# Designing a minibinder for a CHC2-type zinc finger protein

The starting design was a helical minibinder of 67 residues, set against a CHC2-type zinc finger domain-containing protein from a Planctomycetota bacterium.

Target sequence: MPGVDFDLLRSEITMQQVLDEIGFRATHRDGDQLRGPCQVHGSTSPHSRACSVNLREGRYYCHKCKSHGNQLELYAAVKNTTVYQAAVDLCHALGRDVPWITRW

Starting binder sequence: SSRLVMALIQAIMKYGPKKAFEALEELKKQGFKDIEALKAAYKLAKNNGMDGIAESIKDFIESIRSQ

All structures and binding changes described here came from computational prediction, with nothing measured in the lab.

The binder engaged mainly through helices 2 and 4. On helix 2, P17 rested against the target's E73, A76, A77 and V83. K18 lay along target V40 and A77 and hydrogen-bonded to the V40 backbone, while F21 covered target S67 and H68. In a binder loop, M50 leaned on target V83.

Helix 4 supplied polar contacts. The backbones of D51 and G52 hydrogen-bonded to target E73, and that of G52 also to H68. D51 bonded to target N70, with its negative charge close to that of E73. Further along, E55 formed a salt bridge with target R59, and S56 a hydrogen bond with target H68.

Each step mutated the incumbent, meaning the best design so far, and was compared with it.

## Step 1: G52N

The annotation for G52N was strongly affinity-reducing, by prediction. Binder G52 had held its backbone against target H68 and E73, and with asparagine there, no reliable pose emerged. Glycine has no side chain, so it probably allowed an approach that asparagine obstructed.

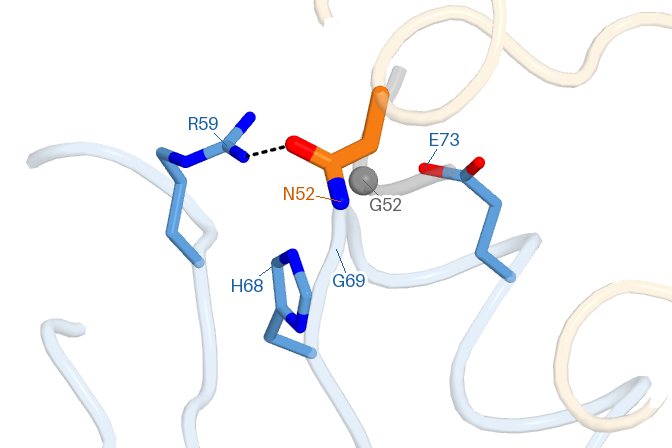
G52N beside target R59, H68, G69 and E73, with the old side chain in gray, the new one in orange and target residues in blue. Dashes in these pictures mark polar contacts in a single prediction; the text counts only contacts that most of the models share.

## Step 2: F21I/G52L

The F21I/G52L variant was predicted to bind far worse. It replaced the aromatic ring over target S67 and H68 with a branched side chain and again added bulk at binder position 52. The complex could not be placed with confidence. Crowding at 52 would fit step 1, although the two mutations were not separated.

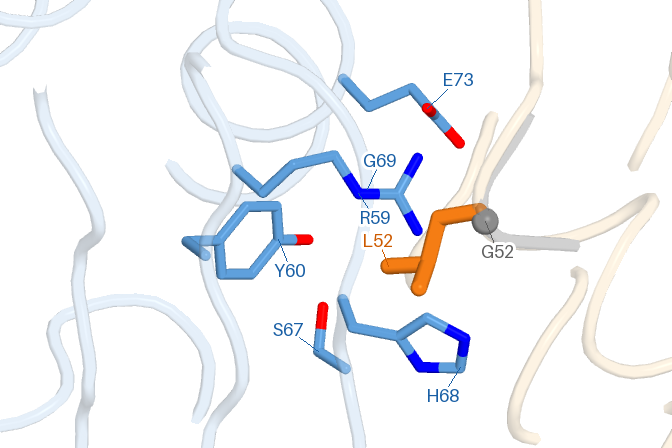
G52L, with the variant laid onto the earlier design's pose, near target R59, Y60, S67, H68, G69 and E73.

## Step 3: K18R/G52L

The short version for K18R/G52L was likely much worse binding. Arginine preserved the positive charge that had faced target V40 and A77, but the binding mode became uncertain. With leucine again at binder position 52, this step said little about arginine itself.

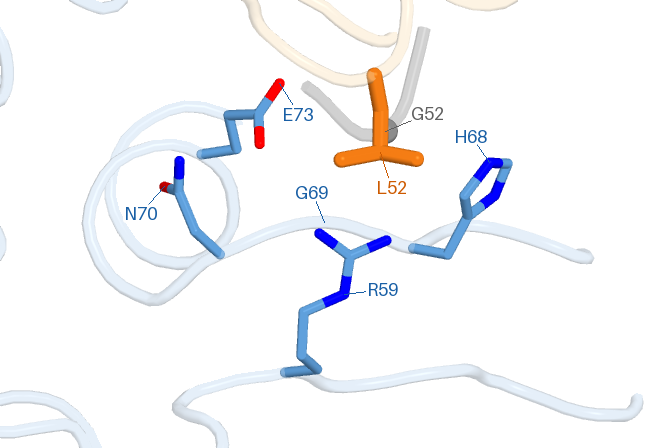
G52L near target R59, H68, G69, N70 and E73.

## Step 4: G52S/E55S

The predicted annotation for G52S/E55S was affinity-reducing. The pair put a small side chain at binder position 52 and removed the acid that had paired with target R59. No dependable pose resulted, and either change could have been responsible. The starting design remained the incumbent.

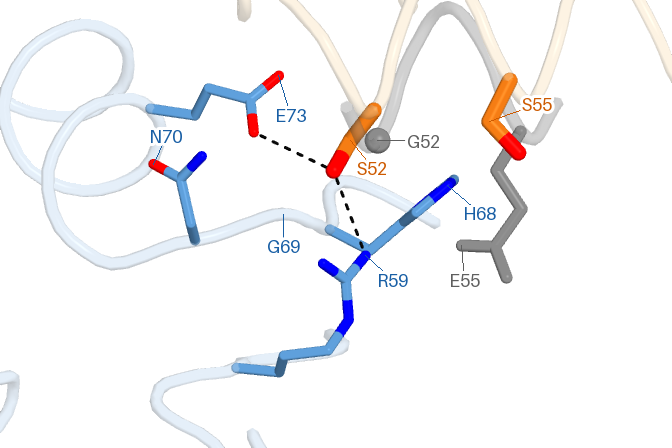
G52S/E55S near target R59, H68, G69, N70 and E73.

## Step 5: K14H/Y15E

The K14H/Y15E variant probably bound better, according to the prediction, and became the incumbent. Both positions lay on binder helix 1. Before and after, residue 14 only grazed target T82, and residue 15 only grazed N80, T81 and T82. The contacts did not explain the gain.

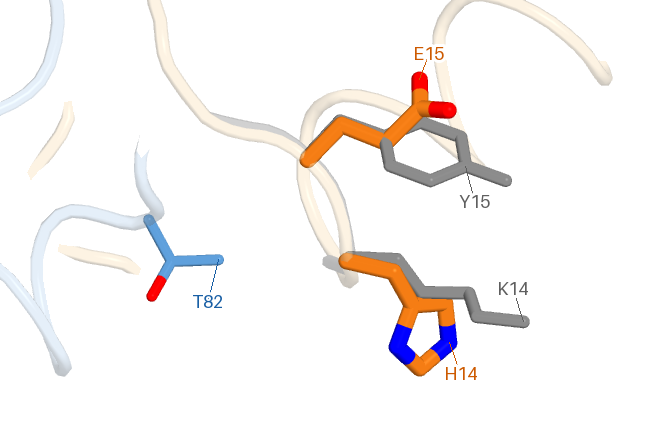
K14H/Y15E near target T82.

## Step 6: G16D

In short, G16D was expected to weaken binding greatly. Binder G16, in the loop before helix 2, had just brushed target T81 and T82, yet aspartate left no convincing pose. Glycine can adopt backbone angles that other residues resist, and this turn may have needed them.

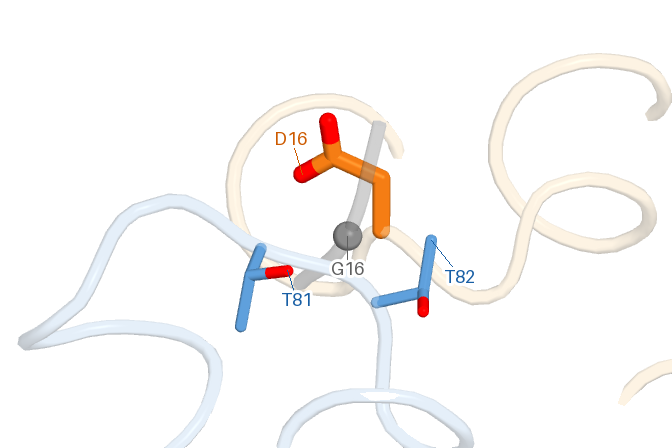
G16D near target T81 and T82.

## Step 7: K18G

K18G was annotated as affinity-reducing in the prediction. The lysine had lain against target V40 and A77, whereas glycine kept no stable contact. Elsewhere, the binder's G49 backbone gained a hydrogen bond to target N70, and M50 settled against E73. These apparently could not make up for the missing long side chain.

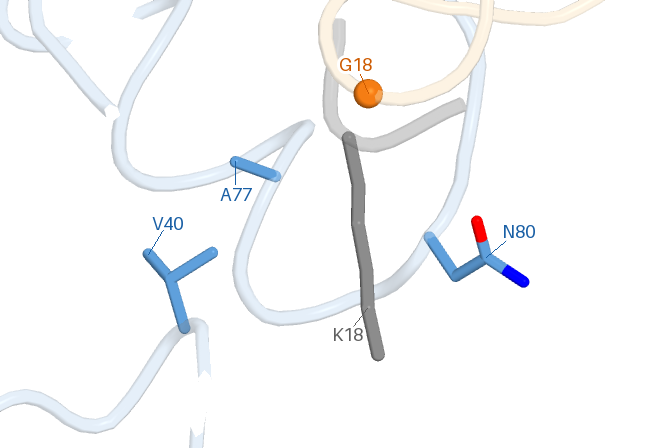
K18G near target V40, A77 and N80.

## Step 8: E55K

The E55K variant was predicted to bind worse. The salt bridge from binder helix 4 to target R59 disappeared, and the lysine merely skimmed H68. Together with step 4, this suggested that an acid suited this position opposite the target's arginine.

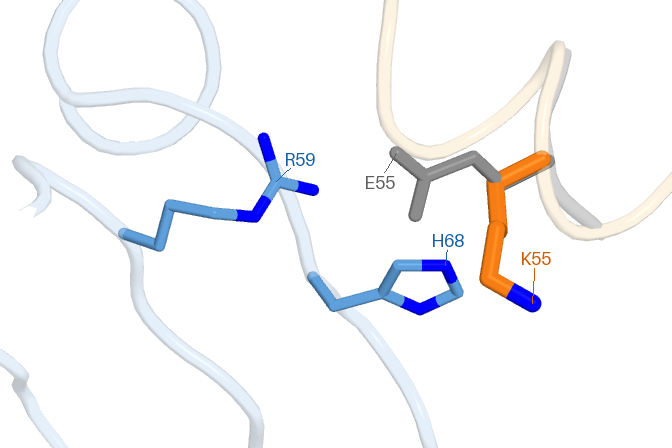
E55K near target R59 and H68.

## Step 9: F21Q/D51S

The short version for F21Q/D51S was likely better binding in the model, and both mutations were carried forward. Binder S51 kept the hydrogen bond to target N70 and the backbone bond to E73, without placing a negative charge beside that glutamate. Q21 gave up the ring's packing and made only slight contact with target K66 and H68. The G49 and M50 contacts seen in step 7 also returned. Relief of charge repulsion was a plausible cause, but neither mutation was tested alone.

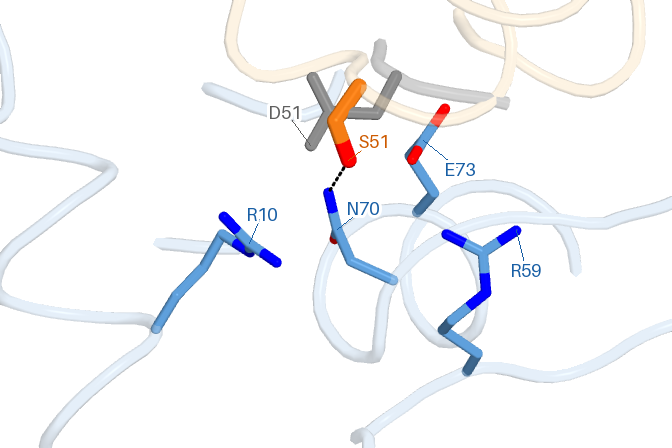
D51S near target R10, R59, N70 and E73.

## Step 10: S51R

The computed annotation for S51R was strongly affinity-reducing. Serine had bonded to target N70 and E73, and with arginine the binder found no trustworthy placement. A positive charge might seem suited to E73, but the long side chain may have lacked room or been repelled by target R10.

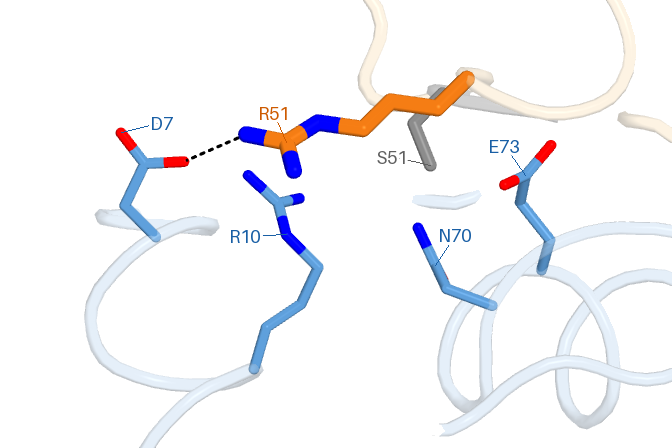
S51R near target D7, R10, N70 and E73.

## Step 11: G52H

The G52H variant bound far worse, by prediction. A ring now occupied the point where the binder's backbone had met target H68 and E73, and the pose became unreliable. Like step 1, this single mutation suggested there was no space for a side chain.

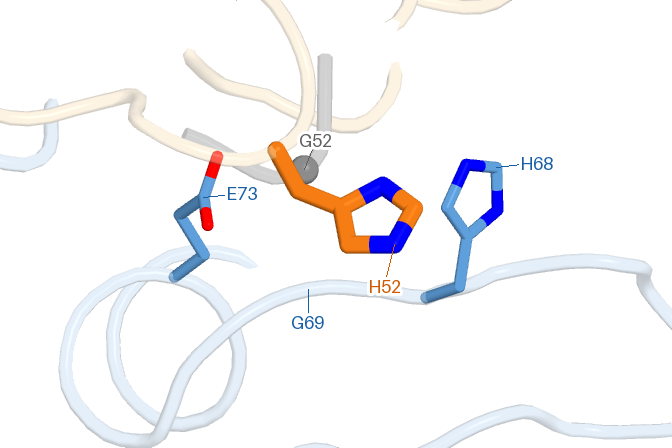
G52H near target H68, G69 and E73.

## Step 12: K18F

For K18F, the prediction came down to likely no change, so the incumbent stayed. Phenylalanine retained the contact with target V40 but lost that with A77. A bulky nonpolar group could apparently stand in for the lysine, so positive charge did not seem essential.

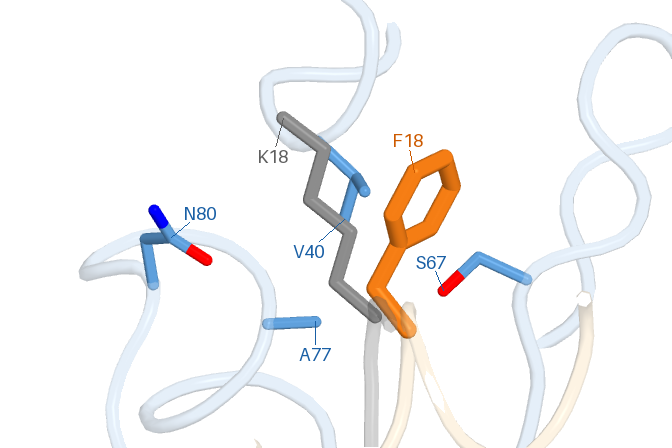
K18F near target V40, S67, A77 and N80.

## Step 13: K18R

The predicted annotation for K18R was strongly affinity-enhancing, making this the new incumbent. Where lysine had simply rested on target V40 and A77, arginine hydrogen-bonded to both their backbones and lay against N80. Binder Q21 also gained a hydrogen bond to the backbone of target C65.

Arginine's broad guanidinium group can donate to several carbonyl oxygens at once, which probably explained its advantage. In step 3, G52L had likely masked any benefit, although the background also differed.

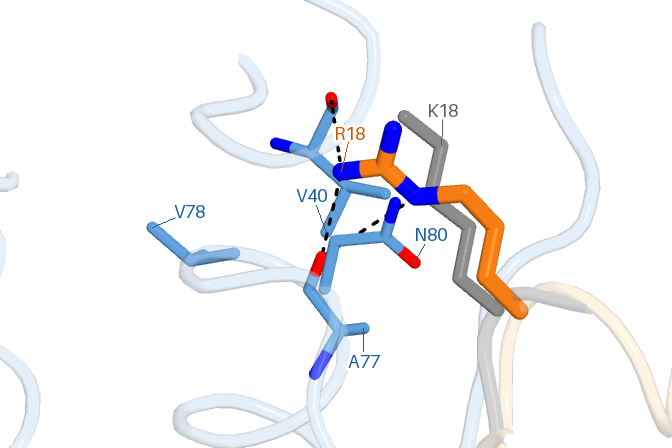
K18R near target V40, A77, V78 and N80.

## Step 14: S51N

The S51N variant was expected to bind far worse. Asparagine kept the bonds to target N70 and E73 and added one to R10, so the contacts did not account for the loss. An extra hydrogen bond was no guarantee of a better design.

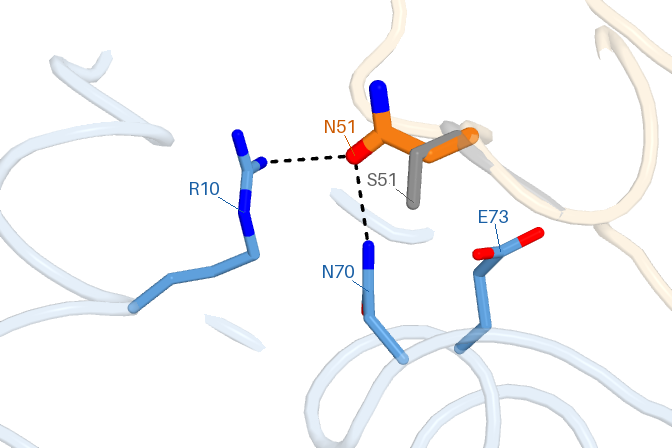
S51N near target R10, N70 and E73.

## Step 15: I53M

The short version for I53M was a predicted gain in binding, and it was kept. This helix 4 position bonded to target E73 through its backbone both before and after. Elsewhere, binder R18 gained a hydrogen bond to the backbone of target V78, while P17 lost contact with A77 and G52 lost its bond to H68. The unbranched methionine may have let the binder settle a little differently.

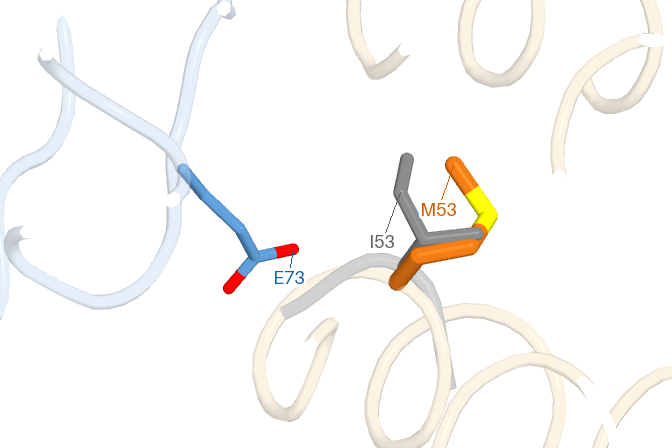
I53M near target E73.

## Step 16: M13Y

M13Y was annotated as affinity-neutral by prediction and was not adopted. Methionine and tyrosine alike had only marginal contact with target T82, consistent with a helix 1 position at the fringe of the interface.

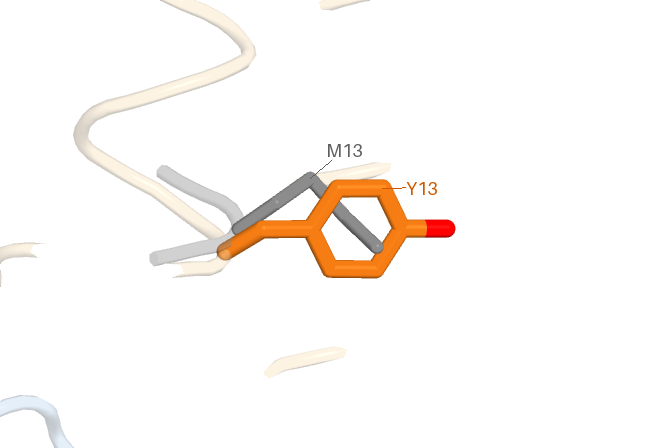
M13Y, with no target residue close enough to be drawn.

## Step 17: G16A/N48F

The G16A/N48F variant was predicted to bind much worse, leaving the incumbent in place. Binder G16 had been in light contact with target T81 and T82, and N48, on helix 3, with F6 and V83. No credible pose remained. Losing the loop glycine echoed step 6, but the added ring could also have contributed.

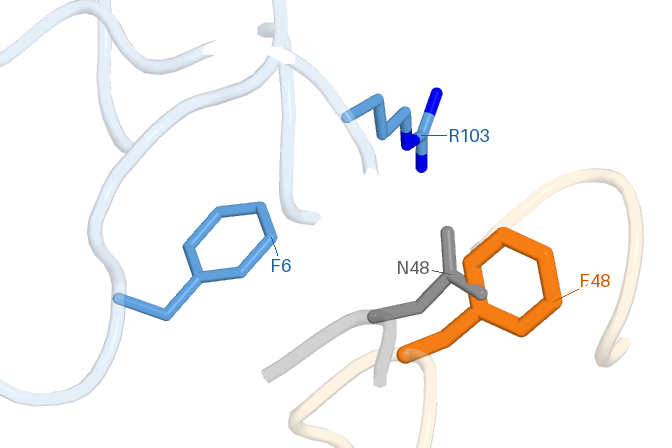
N48F near target F6 and R103.

## The final design

The best design overall came from step 15 and carried K14H/Y15E/K18R/F21Q/D51S/I53M. Its interface was modelled with confidence, and its predicted binding was far better than that of the start.

Final binder sequence: SSRLVMALIQAIMHEGPRKAQEALEELKKQGFKDIEALKAAYKLAKNNGMSGMAESIKDFIESIRSQ

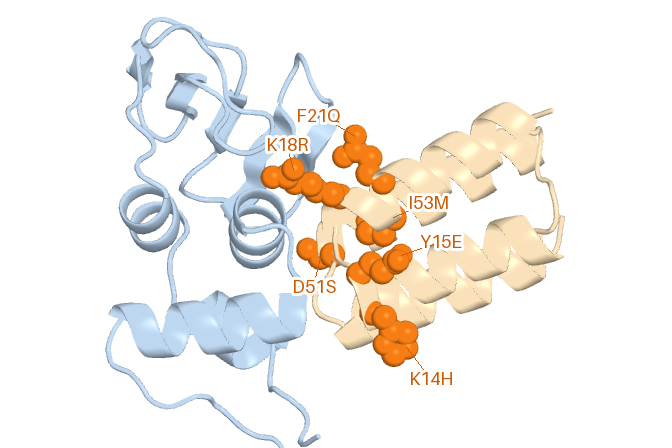
The whole final complex, with the target in pale blue, the binder in pale orange and side chains that differ from the start as orange spheres.

## What this target wants from a binder

The predictions favored a close approach to target E73 by the backbone of binder residues 51 to 53, with glycine at 52, serine at 51 bonding to N70, and methionine at 53. At binder position 18 they favored arginine, which reached the backbones of target V40, A77 and V78.

Around these, the best design placed nonpolar P17 and M50 against target E73 and V83. Its polar groups included Q21 at the target's C65 backbone, the G49 backbone at N70, and S56 at H68. H14 and E15 were favored as a pair, for unclear reasons.

The predictions argued against replacing binder G52 or G16, enlarging S51 to asparagine or arginine, stripping the side chain from position 18, or reversing the charge of E55 opposite target R59.